One Replacement at a Time: a Minibinder Against a GntR Family Transcriptional Regulator

The target was a GntR family transcriptional regulator from Streptomycetaceae, possibly one domain of it: MTYGAEENRPLYQQVVDDIQEQIASGRLGPDDKVPSAKVISATYGIANMTAQRALRELQNLGITYGQAGRGSFVRPEAALRLASNARTITNDADYRAVMAEFKQGADKVNASLNEALATGDVTRIIDARTAVEHYWNTSAPQVRELARYTQRVQQAGRNVEDIYTTDS
The binder was a 76-residue minibinder, which served as the first template: MDDDLDDAEEKIEEIIDLIEPDIQRLVKRLDKIEKNGDSNKSDYKKILKDIQDFVEALVKIFEGIPDDDDDAEDDD

Folding the sequences together gives this model.
């Protein structure tokens, strides 16, 4: 009853938000099976195609994974990825801003890797593992948005380099 | 239009499949050292270098830096 009453969000987005909340609260835990499109359709009173759209969006956000013939499942790292919002990329300037942050994070991870490589110290290696795991889990949504935008650029007949050359 | 998500999903899964095995290998190797006292530290260096190379390759891909087609510098 309360979903979508005050906001004009698409129905599939309302379902996505609810499942995200279940994951964030732990009601859907790591590797738990996400409800099927039929179950979602019945539970939320929506068309099956809308439920399928919601499941696809959860996978695109990198918080679920699919197994052919077995359905969708919660990624073990989903809660961390949910805490790390991806910025939507709609133009070249958005892409460049996201890449600048992505590069900055990569530089910090590389600094940790370089310290571990230089010292061989177990403490530094554990620090590097932690930095890599955290960076990847917080950056995976960004990787997805970057990949989607590069695909749109290529479908429009442009190269990825053209994103950085605004005078053509 | 909405089906463009399927292609993006496939490319995203390819990128994840490239890095997650190396992260998992690193985690498993650290667990073995904590449990068994494994002393082969050169194994860590290769895993860390592989992860470093992968992170750098991702940045290059999304910046659109050319790979083999240009042959701009070959120090083999």
């Amino acid at each position: 009853m309360t979903y979508g009453a005050e906001e004009n969000r698409p129905l599939y987005q309302q379902v996505v938000d609810d499942i995200q909340e279940q994951i964030a609260s732990g009601r859907l835990g790591p590797d738990d099976k996400v409800p099927s499109a039929k179950v979602i359709s019945a539970t939320y009173g929506i068309a099956n195609m809308t439920a399928q759209r919601a499941l696809r969006e959860l996978q695109n956000l990198g918080i679920t994974y699919g197994q052919a013939g077995r359905g969708s499942f919660v990624r073990p790292e989903a809660a961390l990825r949910l805490a790390s919002n991806a910025r939507t990329i709609t133009n070249d300037a958005d892409y460049r801003a996201v890449m600048a942050e992505f590069k900055q994070g990569a530089d910090k991870v590389n600094a940790s890797l370089n310290e571990a490589l230089a010292t061989g110290d177990v403490t530094r290696i554990i620090d590097a593992r932690t930095a890599v795991e955290h960076y990847w889990n917080t950056s995976a949504p960004q990787v997805r948005e970057l990949a989607r935008y590069t695909q749109r650029v290529q479908q429009a007949g442009r190269n990825v380099e053209d994103i950085y050359t605004t005078d053509s | 239009m909405d089906d463009d998500l399927d292609d993006a999903e496939e490319k995203i899964e390819e990128i994840i499949d490239l890095i997650e095995p190396d992260i998992q290998r690193l985690v498993k190797r650290l667990d073995k050292i904590e449990k068994n006292g494994d002393s082969n530290k050169s194994d860590y260096k290769k895993i860390l270098k592989d992860i470093q190379d992968f992170v750098e390759a991702l940045v290059k891909i999304f910046e659109g830096i050319p790979d083999d087609d240009d042959d701009a510098e070959d120090d083999d």
Every structure here was computed, and every statement about affinity is a prediction read from a modelled interface, not a measurement.

The first step paired E20D with K49P. On the binder's helix 1, E20 formed a salt bridge with the target's R81 and both hydrogen-bonded to and packed against its W136. On helix 2, K49 lay against the target's L117. Together the replacements were expected to reduce affinity sharply, so the template stayed as it was. Neither new residue could be placed reliably. Proline tends to disrupt a helix, which may have contributed, but the pair can't be separated.

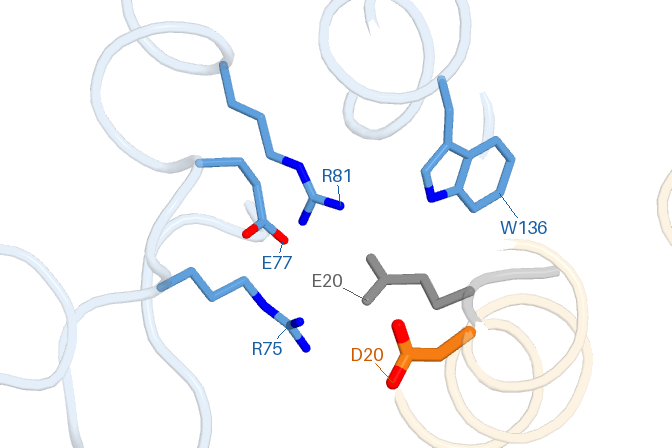
E20D, new side chain in orange and old in gray, laid onto the earlier design's pose beside the target's R75, E77, R81 and W136 in blue. Dashes in these pictures mark polar contacts in a single prediction; the description keeps to bonds found in a majority of the models.

Next came I23Y with P66E. I23, on helix 1, packed against the target's V132 and W136, while P66, in a loop, only grazed its E161. Predicted affinity was about unchanged, and the template was kept. Y23 held V132 and reached the target's E133 but let go of W136, and E66 found no lasting partner. Contacts gained and lost at position 23 may simply have balanced.

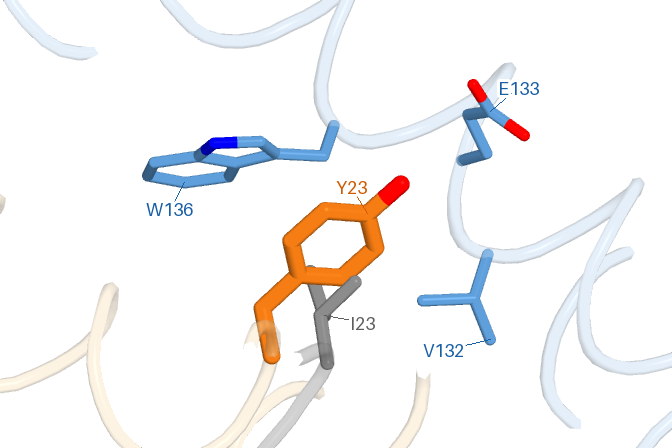
I23Y beside the target's V132, E133 and W136.

The third step joined E20L to K45D. E20 still had its salt bridge to the target's R81 and its contacts with W136; K45, on helix 2, rested against the target's L117. This pair was expected to reduce affinity, and it was not carried forward. The model gave no dependable position for either residue. Leucine can't form a salt bridge with an arginine, and aspartate is a poor match for a leucine, so either change could have hurt.

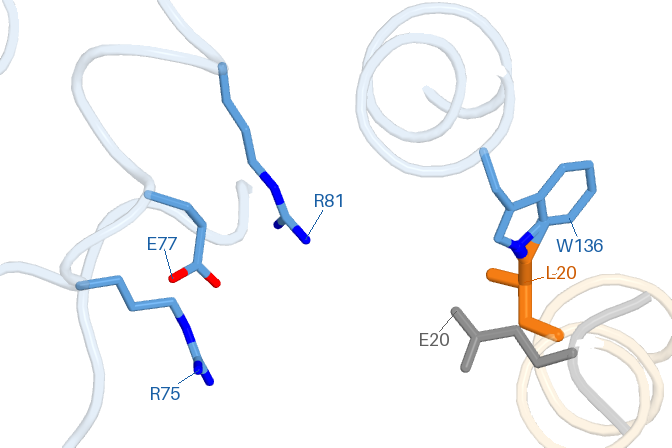
E20L beside the target's R75, E77, R81 and W136.

Then I19R was tried with G64R. I19, on helix 1, packed against the target's W136, and G64, in a loop, made slight contact with its V160 and E161. The model expected reduced affinity, and the template again stood. Neither arginine settled into a trustworthy position. Losing a greasy side chain next to W136 is a plausible cause, though G64R was never tested apart from it.

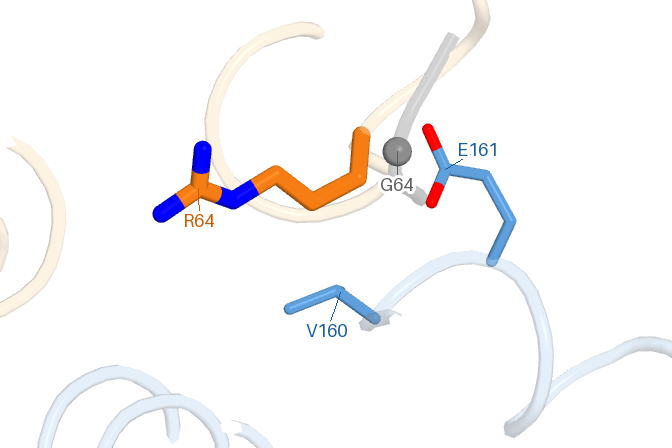
G64R beside the target's V160 and E161.

The fifth step was a single replacement, E34L, near the end of helix 1, where E34 did little more than brush the target's I126. It was expected to enhance affinity, and L34 entered the template. The new leucine packed against the target's I125 and I126. The likely reason is simple: a greasy side chain suits two isoleucines better than a charged one does.

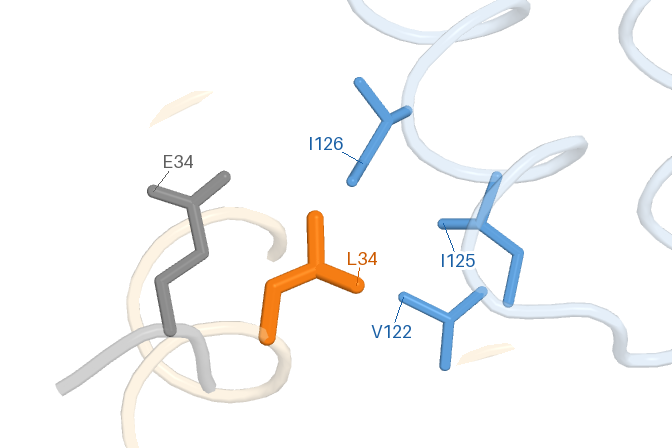
E34L beside the target's V122, I125 and I126, with the old binder laid onto the new pose.

On that new template, E9R was combined with I23Y. E9, early in helix 1, formed a salt bridge with the target's R148; I23 packed against V132 and W136 as before. The pair was expected to enhance affinity, and both replacements were carried forward. Y23 now touched the target's V132, E133 and W136 together, which its larger aromatic ring may have made possible. R9 had no steady contact, so the contacts don't show what giving up the salt bridge contributed.

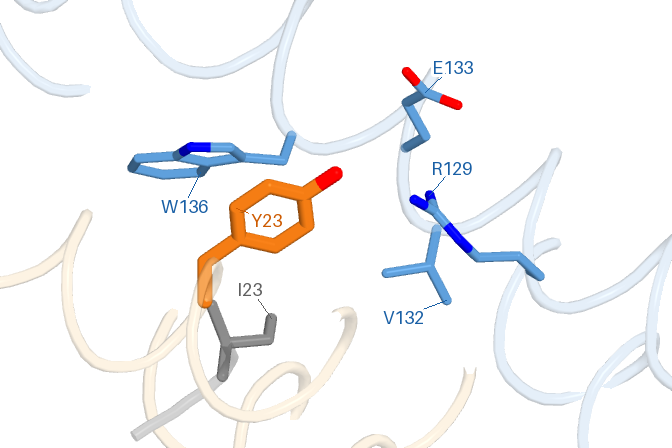
I23Y beside the target's R129, V132, E133 and W136.

D31N followed, alone. D31, on helix 1, held a salt bridge with the target's R129. Affinity was predicted to stay about the same, and D31 remained in the template. N31 kept hold of R129 through a hydrogen bond. Asparagine is close to aspartate in size and still polar, which may be why losing the charge cost so little.

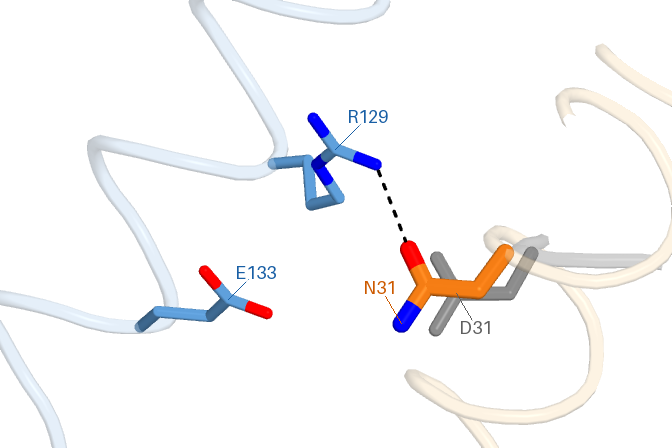
D31N beside the target's R129 and E133.

The eighth step put K45L together with A72S. K45 packed against the target's L117, and A72, in a loop near the binder's end, had no steady contact. This pair was expected to enhance affinity, and both replacements joined the template. L45 stayed against L117, where leucine on leucine is a natural greasy match. S72 still touched nothing steadily. Elsewhere, the binder's E14 gained a salt bridge with the target's R56, and D17 a hydrogen bond with its Q59. Credit for the gain remains shared.

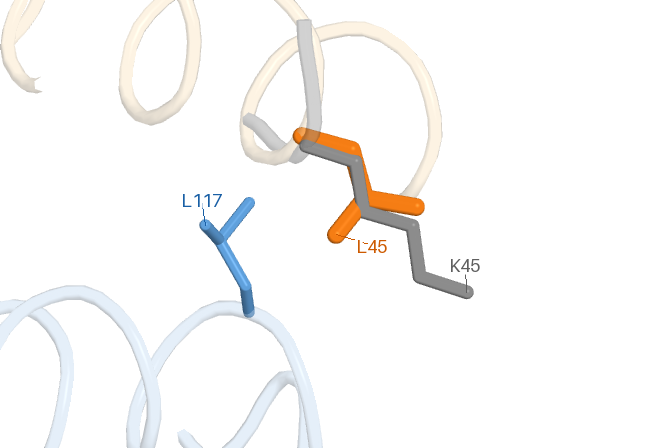
K45L beside the target's L117.

Q24F was then tested by itself. Q24, on helix 1, just skimmed the target's R75 and E77. Phenylalanine there was expected to reduce affinity by a wide margin, so Q24 stayed. F24 found no steady contact, and the binder's E13 lost its salt bridge with the target's R148. A bulky aromatic ring with no partner is a poor trade for a polar side chain, though that alone hardly explains so large a drop.

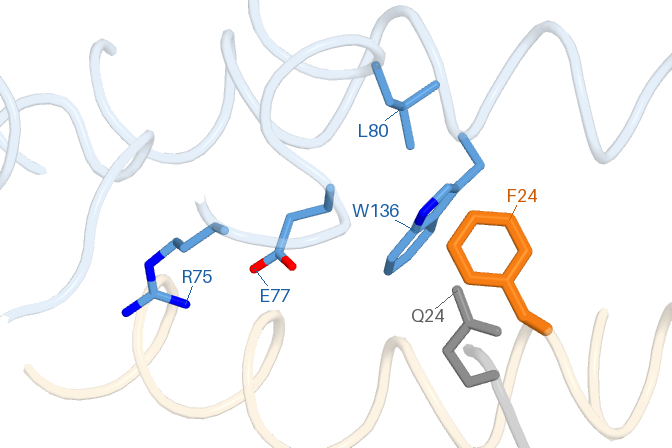
Q24F beside the target's R75, E77, L80 and W136.

After that came I51L with P66E. I51, on helix 2, packed against the target's L113 and V132; P66 brushed E161. The outlook was a large loss of affinity, and neither replacement was kept. L51 touched L113 and V132 only lightly, and salt bridges from the binder's E13 and E14 disappeared. Leucine is as greasy as isoleucine but branches differently, so shape may matter here. P66E had been roughly neutral beside I23Y on an earlier template, which points toward I51L without proving it.

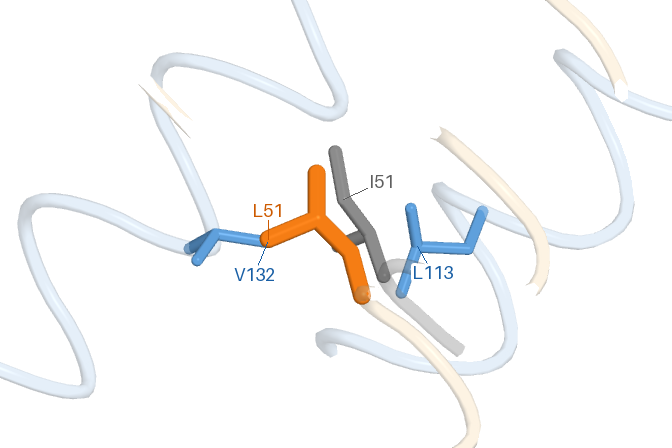
I51L beside the target's L113 and V132.

The eleventh step combined I19T with Q52R. I19 packed against the target's W136, while Q52, on helix 2, packed against its L113 and hydrogen-bonded to N114. Affinity was expected to fall steeply, and the template did not change. R52 kept both partners and added N110, but T19 had no steady contact. Threonine is smaller and more polar than isoleucine, so it probably offered W136 too little, although the effect of Q52R alone is unknown.

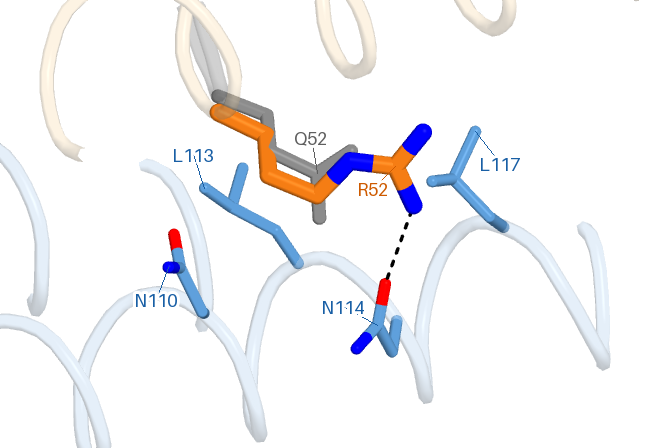
Q52R beside the target's N110, L113, N114 and L117.

V27F was a single replacement on helix 1, where V27 packed against the target's R129. It was expected to reduce affinity strongly, and V27 was retained. Yet F27 touched more of the target than valine had: R129, V132 and E133. Meanwhile the neighboring Y23 lost its contact with E133. The larger ring may have crowded that patch, a reminder that more contacts need not mean tighter predicted binding.

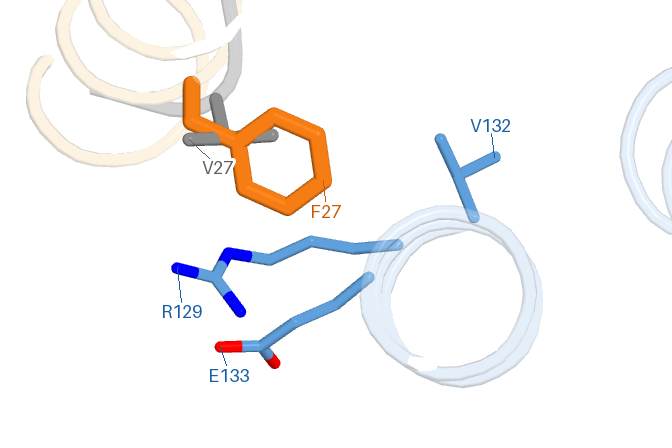
V27F beside the target's R129, V132 and E133.

F62Y was also tried alone. F62, on helix 2, packed among the target's M99, F102, V143, L146 and A147, and its backbone hydrogen-bonded to Y95. The change was expected to reduce affinity severely, so F62 stayed. Y62 had no reliable position in the model. The two side chains differ by one hydroxyl group, and that added polarity probably sits badly among so many greasy neighbors.

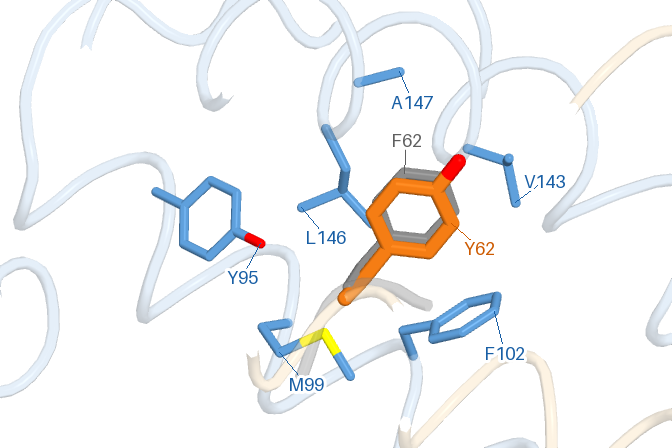
F62Y beside the target's Y95, M99, F102, V143, L146 and A147.

The next step brought E20D and V27F together. In the current template, E20 bridged both R75 and R81 of the target and kept its hydrogen bond and packing with W136; V27 still lay on R129. A severe drop in affinity was predicted, and the template held. D20 kept R81 and W136 and picked up R144, but lost R75; F27 again touched R129, V132 and E133. Since V27F had already fared this badly alone, the share due to E20D stayed hidden.

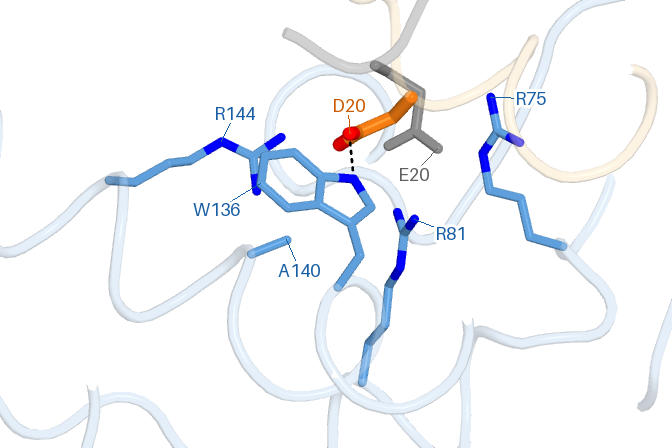
E20D beside the target's R75, R81, W136, A140 and R144.

Q24F returned, this time with F54Q. Q24 made its faint contact with the target's R75 and E77, and F54, on helix 2, had no steady contact. The pair was expected to reduce affinity greatly and was set aside. Neither F24 nor Q54 gained a lasting partner. Q24F alone had brought a similarly large drop, so it could account for this one, leaving F54Q unjudged.

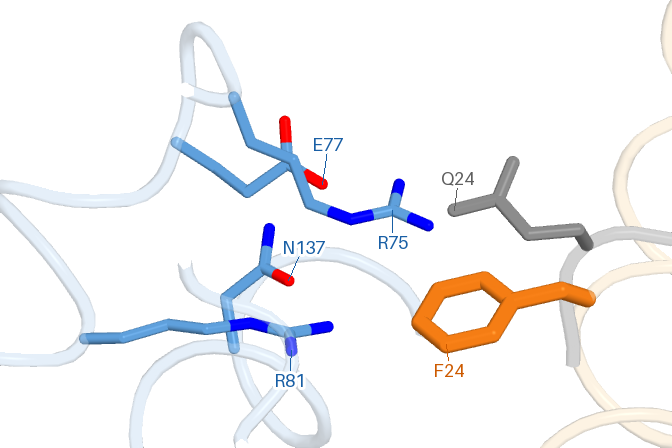
Q24F beside the target's R75, E77, R81 and N137.

E20D was next joined with D31N. E20 had its two arginines and W136; D31 had its salt bridge with R129. Again the model expected far weaker binding, and both original residues stayed. D20 kept a salt bridge with R81 and a hydrogen bond to W136, but lost R75 and the packing on W136. N31 held R129 and added E133. D31N had been nearly neutral alone, so suspicion falls on the shorter aspartate, without settling the matter.

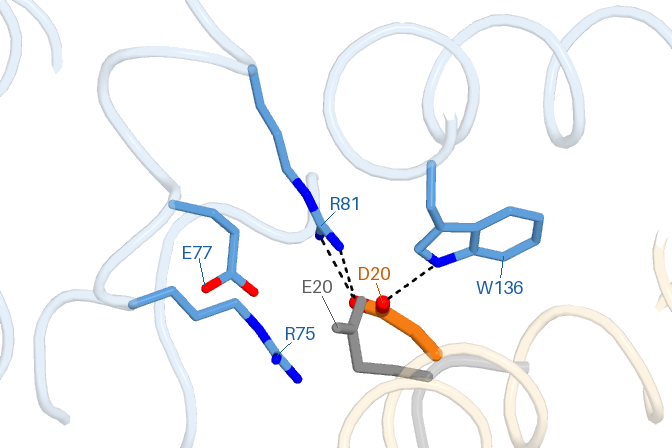
E20D beside the target's R75, E77, R81 and W136.

The seventeenth step matched E20D with Q52R. E20 was placed as before, and Q52 packed against L113 and hydrogen-bonded to N114. Affinity was expected to drop heavily, and neither replacement was adopted. D20 merely grazed W136, with both arginine salt bridges gone, while R52 touched N110, L113, L117 and N114. Aspartate's shorter reach may again be the cause; the added contacts at position 52 did not make up for it.

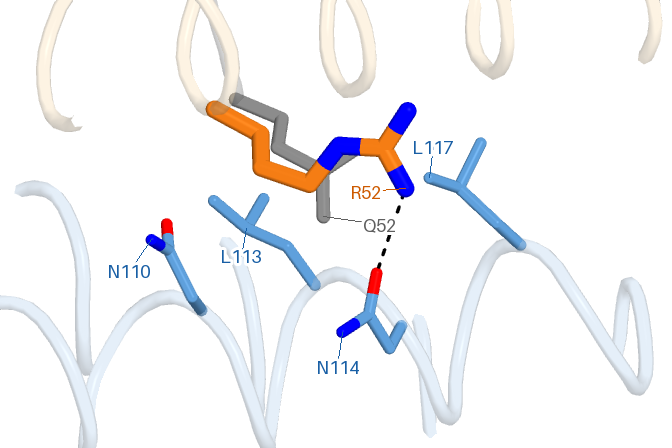
Q52R beside the target's N110, L113, N114 and L117.

That was the end of the series. The best design was the template left by the eighth step, carrying E9R, I23Y, E34L, K45L and A72S, and its predicted affinity was far above the starting design's: MDDDLDDAREKIEEIIDLIEPDYQRLVKRLDKILKNGDSNKSDYLKILKDIQDFVEALVKIFEGIPDDDDDSEDDD

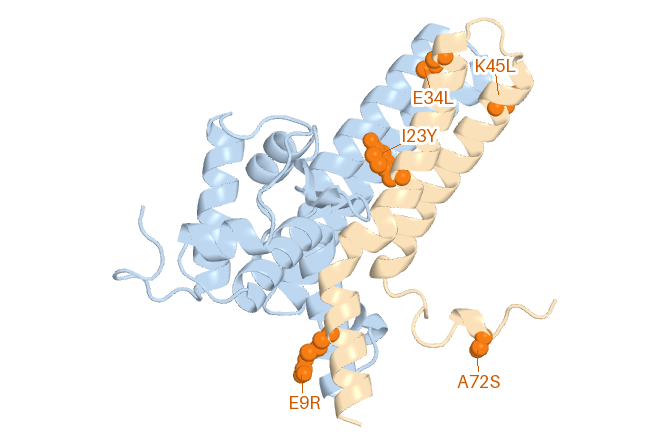
The whole final complex, target in pale blue and binder in pale orange, with the side chains that differ from the start as orange spheres.

So what do the predictions favor against this target? On helix 1, they favor a greasy side chain at position 34, facing I125 and I126, and a compact valine at 27 beside R129; both rest on single replacements. They favor glutamate at 20, near R75, R81 and W136: every aspartate or leucine version did worse, though always alongside another change. Tyrosine at 23 suits V132, E133 and W136, but its gain came with E9R. Isoleucine at 19 seems to suit W136, again on paired evidence. At 31, aspartate and asparagine looked interchangeable opposite R129.

On helix 2, phenylalanine at 62 appears to be a firm requirement of the greasy pocket around F102 and L146. Leucine at 45 fits L117, and isoleucine at 51 fits L113 and V132, both with the doubt that paired changes leave. The things to avoid are a bulky ring at 24 or 27, added polarity at 62, and, more tentatively, a shortened acid at 20. Extra contacts, as V27F showed, are no guarantee of a better prediction.